Our target was a DUF4304 domain-containing protein from Burkholderia.

Target sequence: MKEAEFSTGKVFGQAAKAAGFHGTGVTRFIELTHLWLVINHQKSSYSKLFYVNVGIFYKELLTEGFRESEIKMEFKKGASAWPHVDFRMEGCPSVRGDFQAEVDKCVAERDVQGLEEVLSRAFSRLMEFVEKSGDRKSIRRLVNEKKLAAMVLKEV

Starting minibinder: MSKAEKIMLDFMTGENAGNKKALAAGLDSLREEIKKKVEEEGDEKYKILQLDSLDGYLRKDKASKMDPKVIAILEKFQKEVEKI

Co-folded model of the target and the binder:
């Protein structure tokens, strides 16, 4: 009952909006020059915890099933197409390795402000990572070097 | 990164990329490990971590884009572990 009043989805959305992401549901997105960056709030089916998923969609590859206008509509519905690159926020090289532990602590303590701060820092670090290393070649290198644990589609 | 996630990454991008038999065998081994952790140590958190690692892939929006044989392997694992 009281635990249902603490909305991690609401805090996620507030932090994402402040960081420049668009959308109103569990999936938020931002258009960059060569790619769409997507973040997703994944509530655990087995606990009160949640995870943040990150997706990259390369504009040059969208002809394989999506036009730009169609991909925006997909994100607004809260469902996401299978991203070209998919990883957990805690797996992002620029994000601190204790991200998930910090999120979990904030959830357990119902610390709204702390959770917003943790998410805001992570989103900022994610943007830095994507700006520096989000291109196809860099992602392939990072995965090959085992510096990024990500699901990468074959066409990348 | 959880053991379930490592198994999935090995199937998607690793030396065993596309190898459904290796995926199934790895998940079978993990299921036995989870059973031991829960029954002998009471470590329900370990079980939940593994289930949550795969939950994102089993959501309808992503599941509709995956090879049905892979989904069946993941669903079998999920159902078996939930009984532990």
């Amino acid at each position: 009952m009281k635990e249902a009043e603490f909305s991690t989805g609401k805090v996620f959305g507030q932090a994402a909006k402040a960081a420049g992401f668009h959308g109103t549901g569990v999936t938020r997105f931002i258009e960059l020059t060569h790619l769409w960056l997507v973040i997703n709030h994944q509530k655990s089916s087995y606990s009160k915890l949640f995870y943040v998923n990150v997706g990259i969609f390369y504009k040059e590859l969208l002809t394989e099933g999506f036009r730009e206008s169609e991909i925006k509509m997909e994100f607004k519905k809260g469902a996401s197409a299978w991203p070209h690159v998919d990883f957990r926020m805690e797996g992002c090289p620029s994000v601190r390795g204790d991200f998930q532990a910090e999120v979990d602590k904030c959830v357990a303590e119902r610390d709204v402000q702390g959770l917003e701060e943790v998410l805001s820092r992570a989103f900022s670090r994610l943007m830095e990572f994507v700006e520096k290393s989000g291109d196809r070649k860099s992602i392939r290198r990072l995965v090959n070097e085992k510096k990024l644990a990500a699901m990468v589609l074959k066409e990348v | 990164m959880s053991k379930a996630e490592k198994i999935m990454l090995d199937f998607m991008t690793g030396e065993n990329a596309g190898n459904k038999k290796a995926l199934a065998a790895g998940l079978d081994s993990l299921r036995e490990e989870i059973k031991k952790k829960v029954e002998e140590e009471g470590d329900e958190k370990y079980k939940i971590l593994q289930l949550d690692s795969l939950d994102g892939y089993l959501r309808k929006d992503k599941a509709s884009k995956m090879d049905p044989k892979v989904i069946a392997i993941l669903e079998k694992f999920q159902k078996e572990v939930e009984k532990i």

Every structure here, and every gain, loss or tie in binding, was computed rather than measured.

We began with D55V/M66Y, and predicted binding came out weaker than for the starting design, our first baseline. On the binder's third helix, D55 had hydrogen-bonded to target S45, while M66, in a loop, had rested against target W82. Valine cannot make that hydrogen bond, and tyrosine is bulkier and stiffer than methionine. The variant could not be placed reliably, and either mutation might have been responsible.

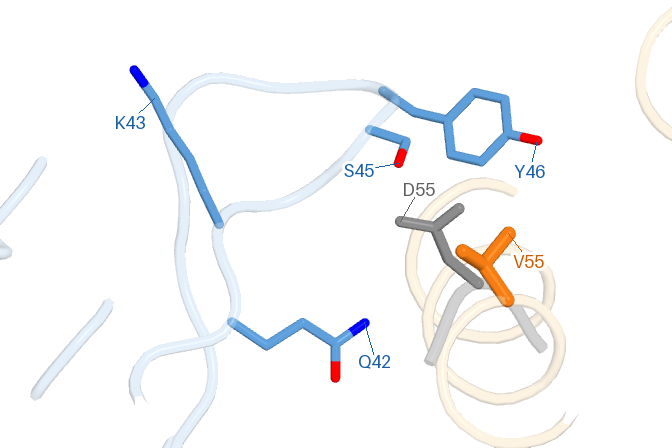
D55V, with the old side chain in gray, the new one in orange, and target Q42, K43, S45 and Y46 in blue. Here and below, any dashes link polar atoms that lie close in one sampled model; the discussion ignores those that don't recur across predictions.

For T13I, the computed result was far weaker binding. T13, on the binder's first helix, had only grazed target V152, yet with the larger, nonpolar isoleucine no dependable binding mode emerged. So slight a contact did not explain so large a loss.

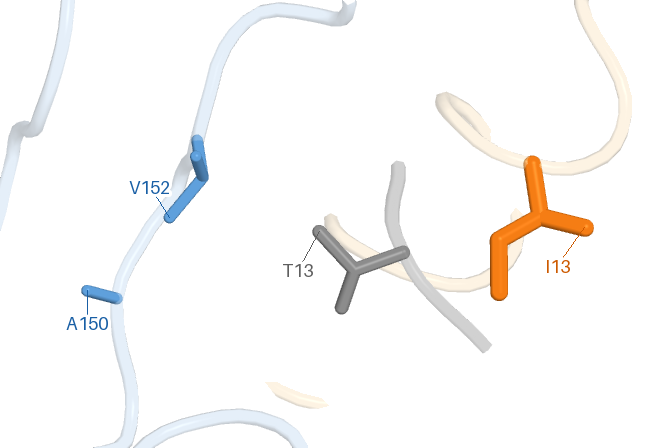
T13I, laid onto the earlier pose, beside target A150 and V152.

In terms of predicted binding, L51F was a major setback. The leucine, on binder helix 3, had packed against target Y46, and with phenylalanine the binder's placement became uncertain. Both residues are hydrophobic, so the trouble may have been the size and shape of the ring.

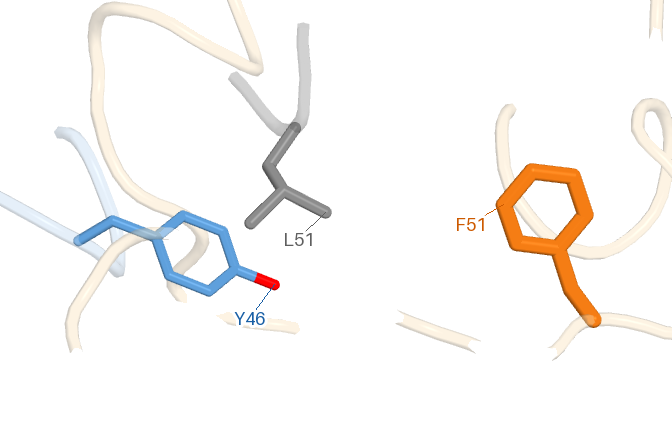
L51F, laid onto the earlier pose, beside target Y46.

For this binder, G56S severely hindered modelled binding. G56, in helix 3, had just brushed target Q42, and the serine variant found no convincing pose. Glycine has no side chain, and perhaps there was no room here for even a small one.

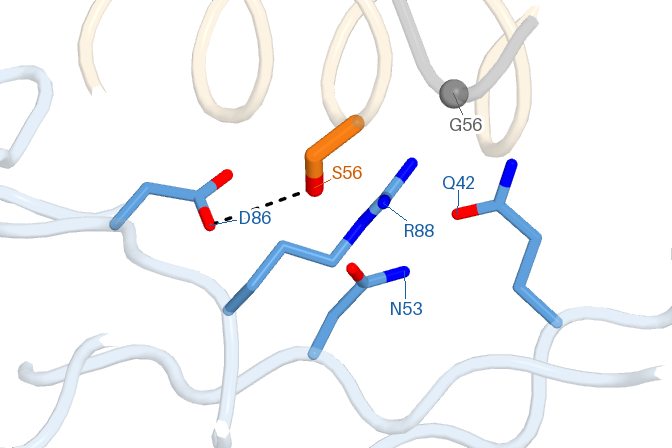
G56S with target Q42, N53, D86 and R88.

With D52L/R59K, predicted binding came out far weaker than the baseline. On binder helix 3, D52 had nestled against target S44 and Y51, hydrogen-bonding to both, with a backbone hydrogen bond to target R88 as well. Binder R59 had hydrogen-bonded to target N40. Leucine removed a polar group and lysine reshaped a positive one. No reliable complex remained, and this step could not separate their effects.

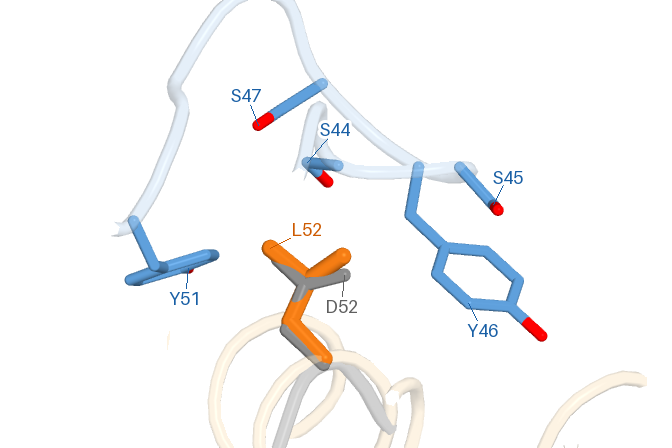
D52L, laid onto the earlier pose, among target S44, S45, Y46, S47 and Y51.

The calculation for T13L/E82K gave weaker binding. On the binder's first helix, L13 packed against target M151 and V152, where threonine had hardly reached V152. On its fourth, K82 still lay against target Y46 but lacked the glutamate's hydrogen bond, while binder D55 gained packing and a hydrogen bond with that tyrosine. The added contacts evidently did not make up for what the pair cost.

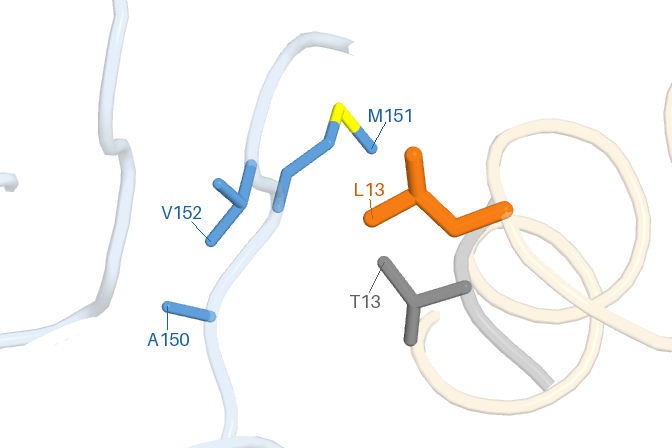
T13L with target A150, M151 and V152.

As for expected binding, G26S/R59N was a long way backward. G26, on binder helix 2, had made no lasting contact with the target, so serine there might have disturbed the binder's own fold. Asparagine at 59, shorter than arginine and uncharged, might have failed to reach target N40. Without a trustworthy pose, both possibilities stayed open.

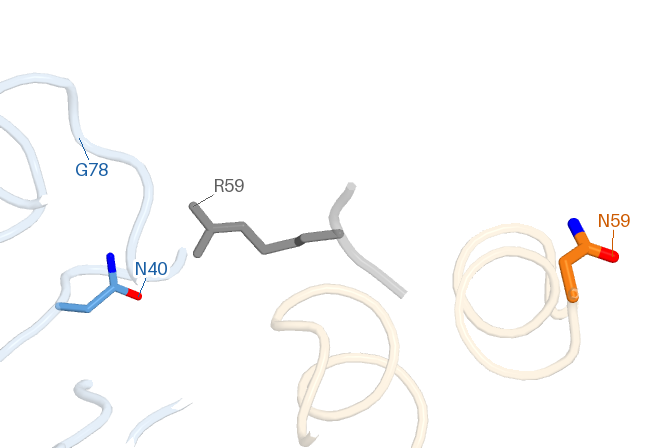
R59N, laid onto the earlier pose, near target N40 and G78.

D52Y badly hindered this binder's predicted binding. It put a large aromatic ring where the compact aspartate had hydrogen-bonded to target S44 and Y51, and the binder no longer settled in a clear position. Tyrosine's hydroxyl presumably lay too far out to stand in for the carboxylate.

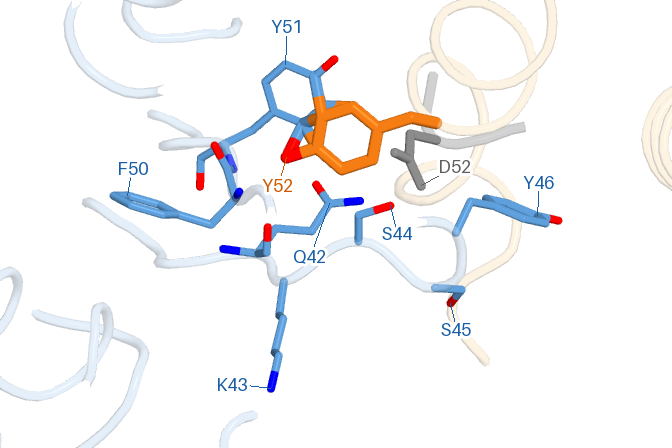
D52Y with target residues including Q42, S44, Y46 and Y51.

With D61S, predicted binding came out stronger, and this variant became the baseline. The aspartate, on binder helix 3, had leaned on target A79, whereas the serine only skimmed target W82. The whole pose shifted: binder M8 came to rest on target M151, and binder K62 stopped packing on W82. Removing the charge and shortening the side chain may have let the binder seat itself better.

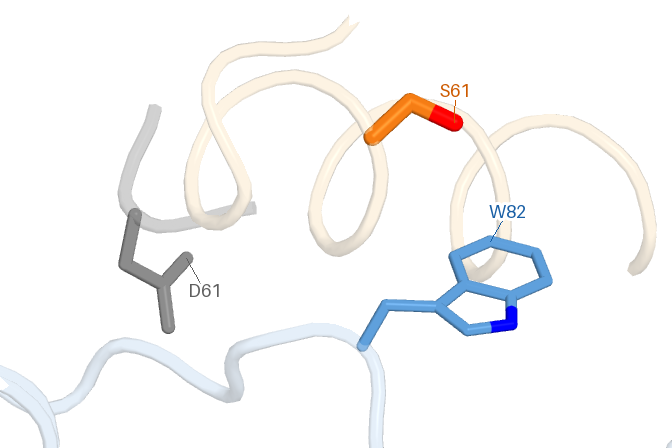
D61S beside target W82, with the old binder laid onto the new pose.

For S64E, we computed weaker binding. S64, at the end of binder helix 3, had hydrogen-bonded to the backbone of target W82. Glutamate bonded to the backbones of target A81 and W82 and packed against both. Those contacts did not explain the loss, though drawing a charge away from water may have been costly. We kept the serine.

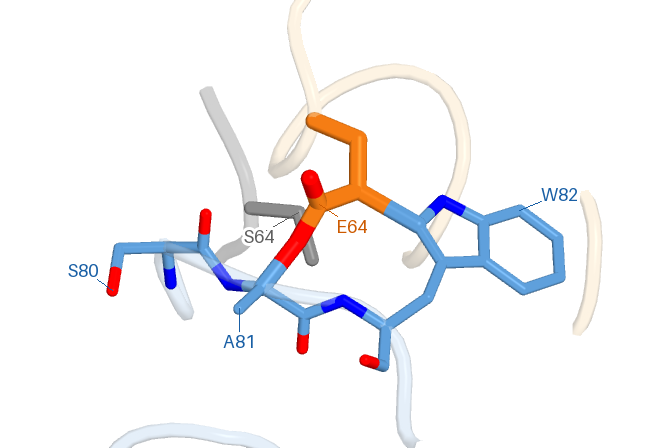
S64E with target S80, A81 and W82.

In terms of predicted binding, L9Q/R59Q was an improvement, and both mutations joined D61S in the baseline. On binder helix 1, Q9 preserved leucine's packing against target M151 and added a hydrogen bond to the backbone of target A150. Binder R59 by now only grazed target Q42, and Q59 had no regular partner. The new bond or the removal of a little-used charge could have helped.

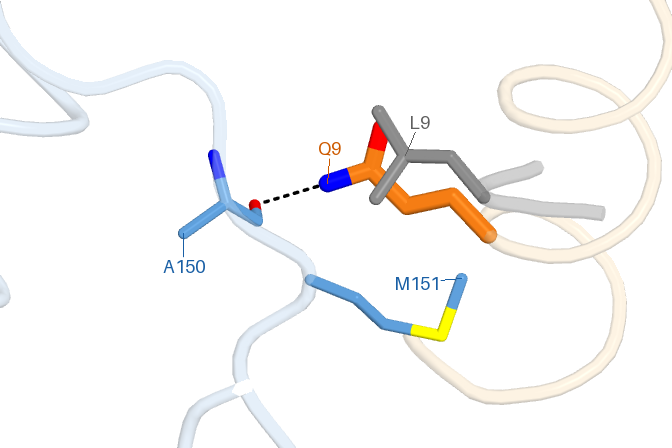
L9Q with target A150 and M151.

For this binder, M8E/A63G hindered modelled binding. M8, in helix 1, had covered target W82 and M151, while glutamate scarcely reached M151. Binder position 63 touched the target only lightly before and after, though glycine tends to loosen a helix. Lost hydrophobic packing, a floppier helix 3, or both may have outweighed a new contact between binder M1 and target A150.

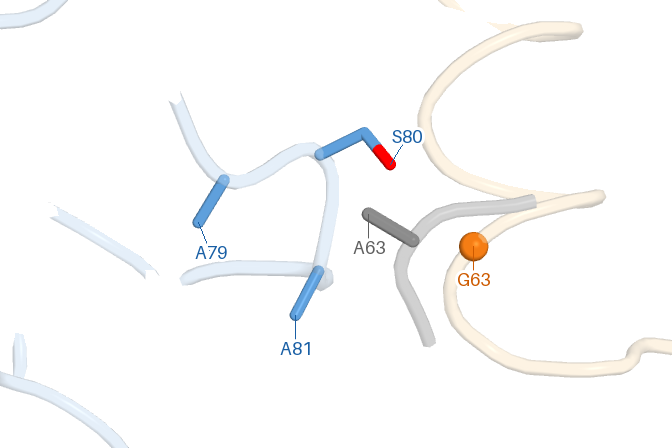
A63G with target A79, S80 and A81.

With D52F, predicted binding came out weaker than the baseline. The binder kept its backbone hydrogen bond to target Q42, and the ring spread across target Q42, S44, L49, F50 and Y51. But the aspartate's hydrogen bonds to S44 and Y51 were gone, and broader packing was apparently a poor exchange for them.

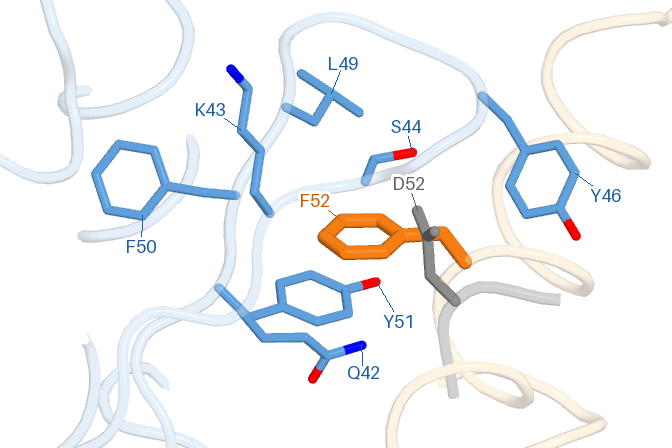
D52F with target residues including Q42, S44, L49, F50 and Y51.

Computed for E82K alone, binding was essentially unaltered, and the baseline kept E82. Once again the lysine packed on target Y46 without a hydrogen bond, while binder D55 picked up a bond and packing there, perhaps compensating. This pointed to T13L as the likelier liability in the earlier pair, although the baseline had changed in between.

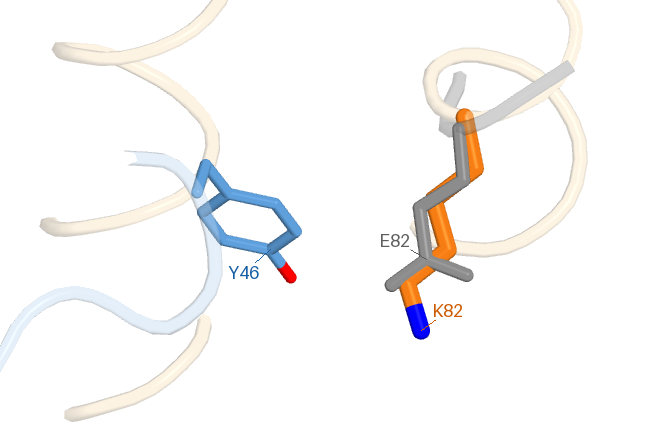
E82K beside target Y46.

In terms of predicted binding, D52L by itself was a large move backward, with no reliable pose. Leucine branches much as aspartate does, but offers nothing to the hydroxyls of target S44 and Y51. Taken with tyrosine and phenylalanine, it suggested that this spot needed a short hydrogen-bond acceptor.

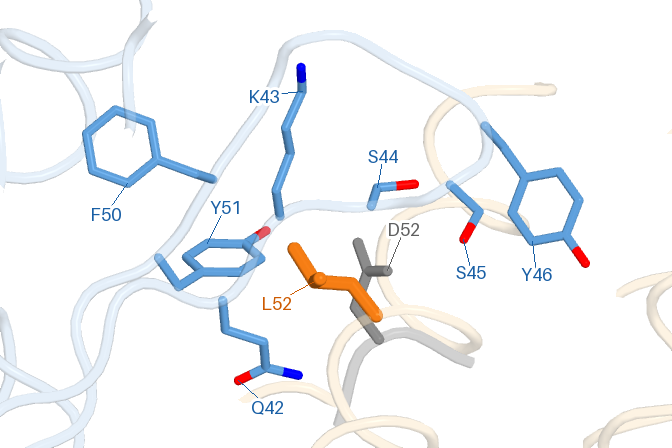
D52L with target residues including Q42, S44, S45 and Y51.

Y57I helped this binder's predicted binding and entered the baseline. The tyrosine, on helix 3, had packed against target W82 and M151, and isoleucine kept only W82. Elsewhere, binder T13 met target K154, and binder D55 hydrogen-bonded to target S45. In exchange, the binder gave up Q9's bond to target A150, M12's packing on target M151 and K60's on target P83. The smaller side chain may have allowed a better overall fit.

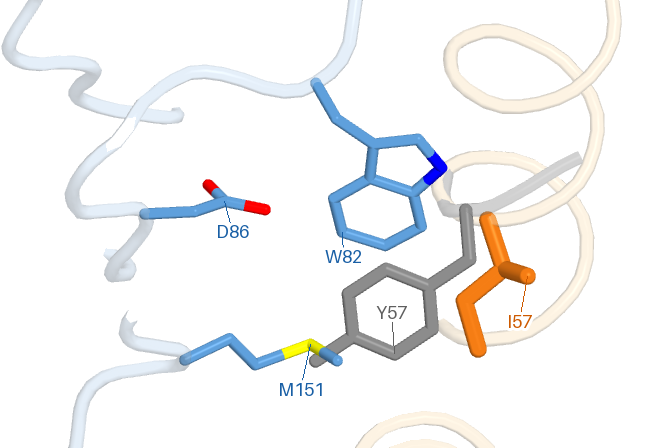
Y57I with target W82, D86 and M151.

With Q78F, modelled binding came out far weaker. Q78, on binder helix 4, had hydrogen-bonded to target Y46, and phenylalanine merely packed against it. The bond from binder D55 to target S45 disappeared too. Ring against ring seemed unable to replace the polar contacts along this target loop.

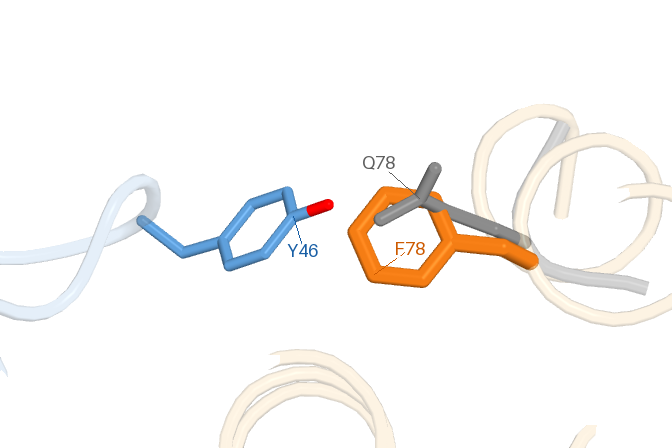
Q78F beside target Y46.

The computed result for Q9L/K60N was much weaker binding. Binder position 9 rested on target M151 with either side chain. On binder helix 3, K60 had lain against target W82 and D86 and formed a salt bridge with D86. Asparagine kept the W82 contact but offered D86 only a hydrogen bond. The lost charge pair was the more obvious suspect, though this step did not isolate it.

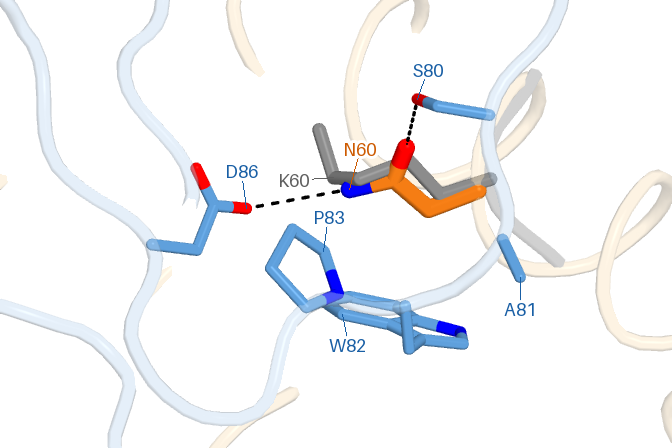
K60N with target S80, A81, W82, P83 and D86.

As for predicted binding, I57F fell behind the baseline. The ring reached target M151 as well as W82, binder Q9 regained its bond to target A150, and binder S64 and M66 made new contacts with W82. However, packing was lost between binder M8 and target W82, binder T13 and target K154, and binder K60 and target D86. Like tyrosine, phenylalanine may have been too bulky for its neighbours to sit at their best, so isoleucine stayed.

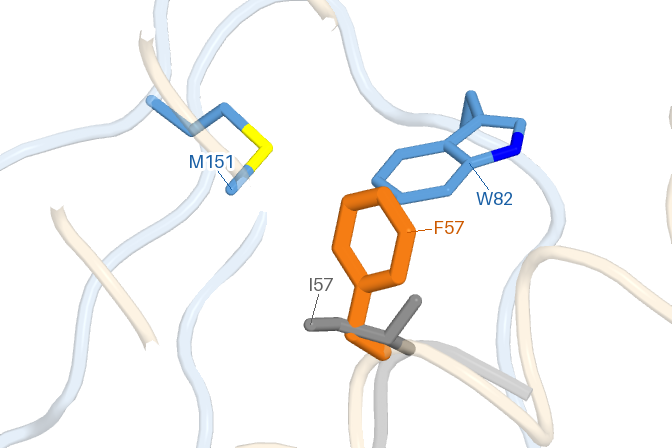
I57F with target W82 and M151.

The best design of the series therefore carried L9Q/Y57I/R59Q/D61S. Its predicted binding was far better than that of the start, and its interface was modelled with confidence.

Final sequence: MSKAEKIMQDFMTGENAGNKKALAAGLDSLREEIKKKVEEEGDEKYKILQLDSLDGILQKSKASKMDPKVIAILEKFQKEVEKI

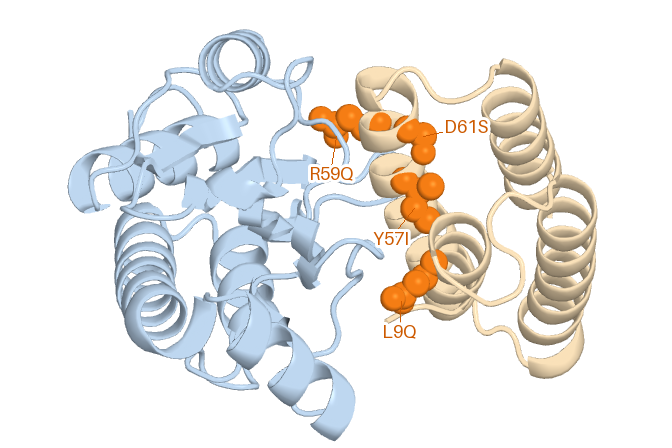
The whole final complex, with the target in pale blue, the binder in pale orange, and side chains that differ from the start as orange spheres.

So what did this target want from a binder? Around target S44, S45, Y46 and Y51, the predictions favored well-placed polar groups. The clearest case was binder D52, a short acceptor for S44 and Y51 that outranked every replacement tried. Binder Q78 supplied a hydrogen bond to Y46, and leucine at 51 suited that ring better than phenylalanine. Binder D55 bonded to S45 but was never changed alone, while position 82 tolerated a charge reversal.

Around target W82 and M151, the predictions favored packing without excess bulk: isoleucine at binder position 57, alongside methionines at 8 and 12, and small serines at 61 and 64, both hydrogen-bonded to W82 in the final model. Binder K60 paired with target D86, and binder Q9 lay on M151, although the evidence for positions 8, 9, 59 and 60 came only from paired mutations.

The predictions argued against aromatic rings at binder positions 51, 52, 57 and 78, acidic side chains at 61 and 64, isoleucine at 13, and even serine in place of G56. Above all, they favored keeping the hydrogen bonds of binder D52 and Q78 over trading them for hydrophobic contact.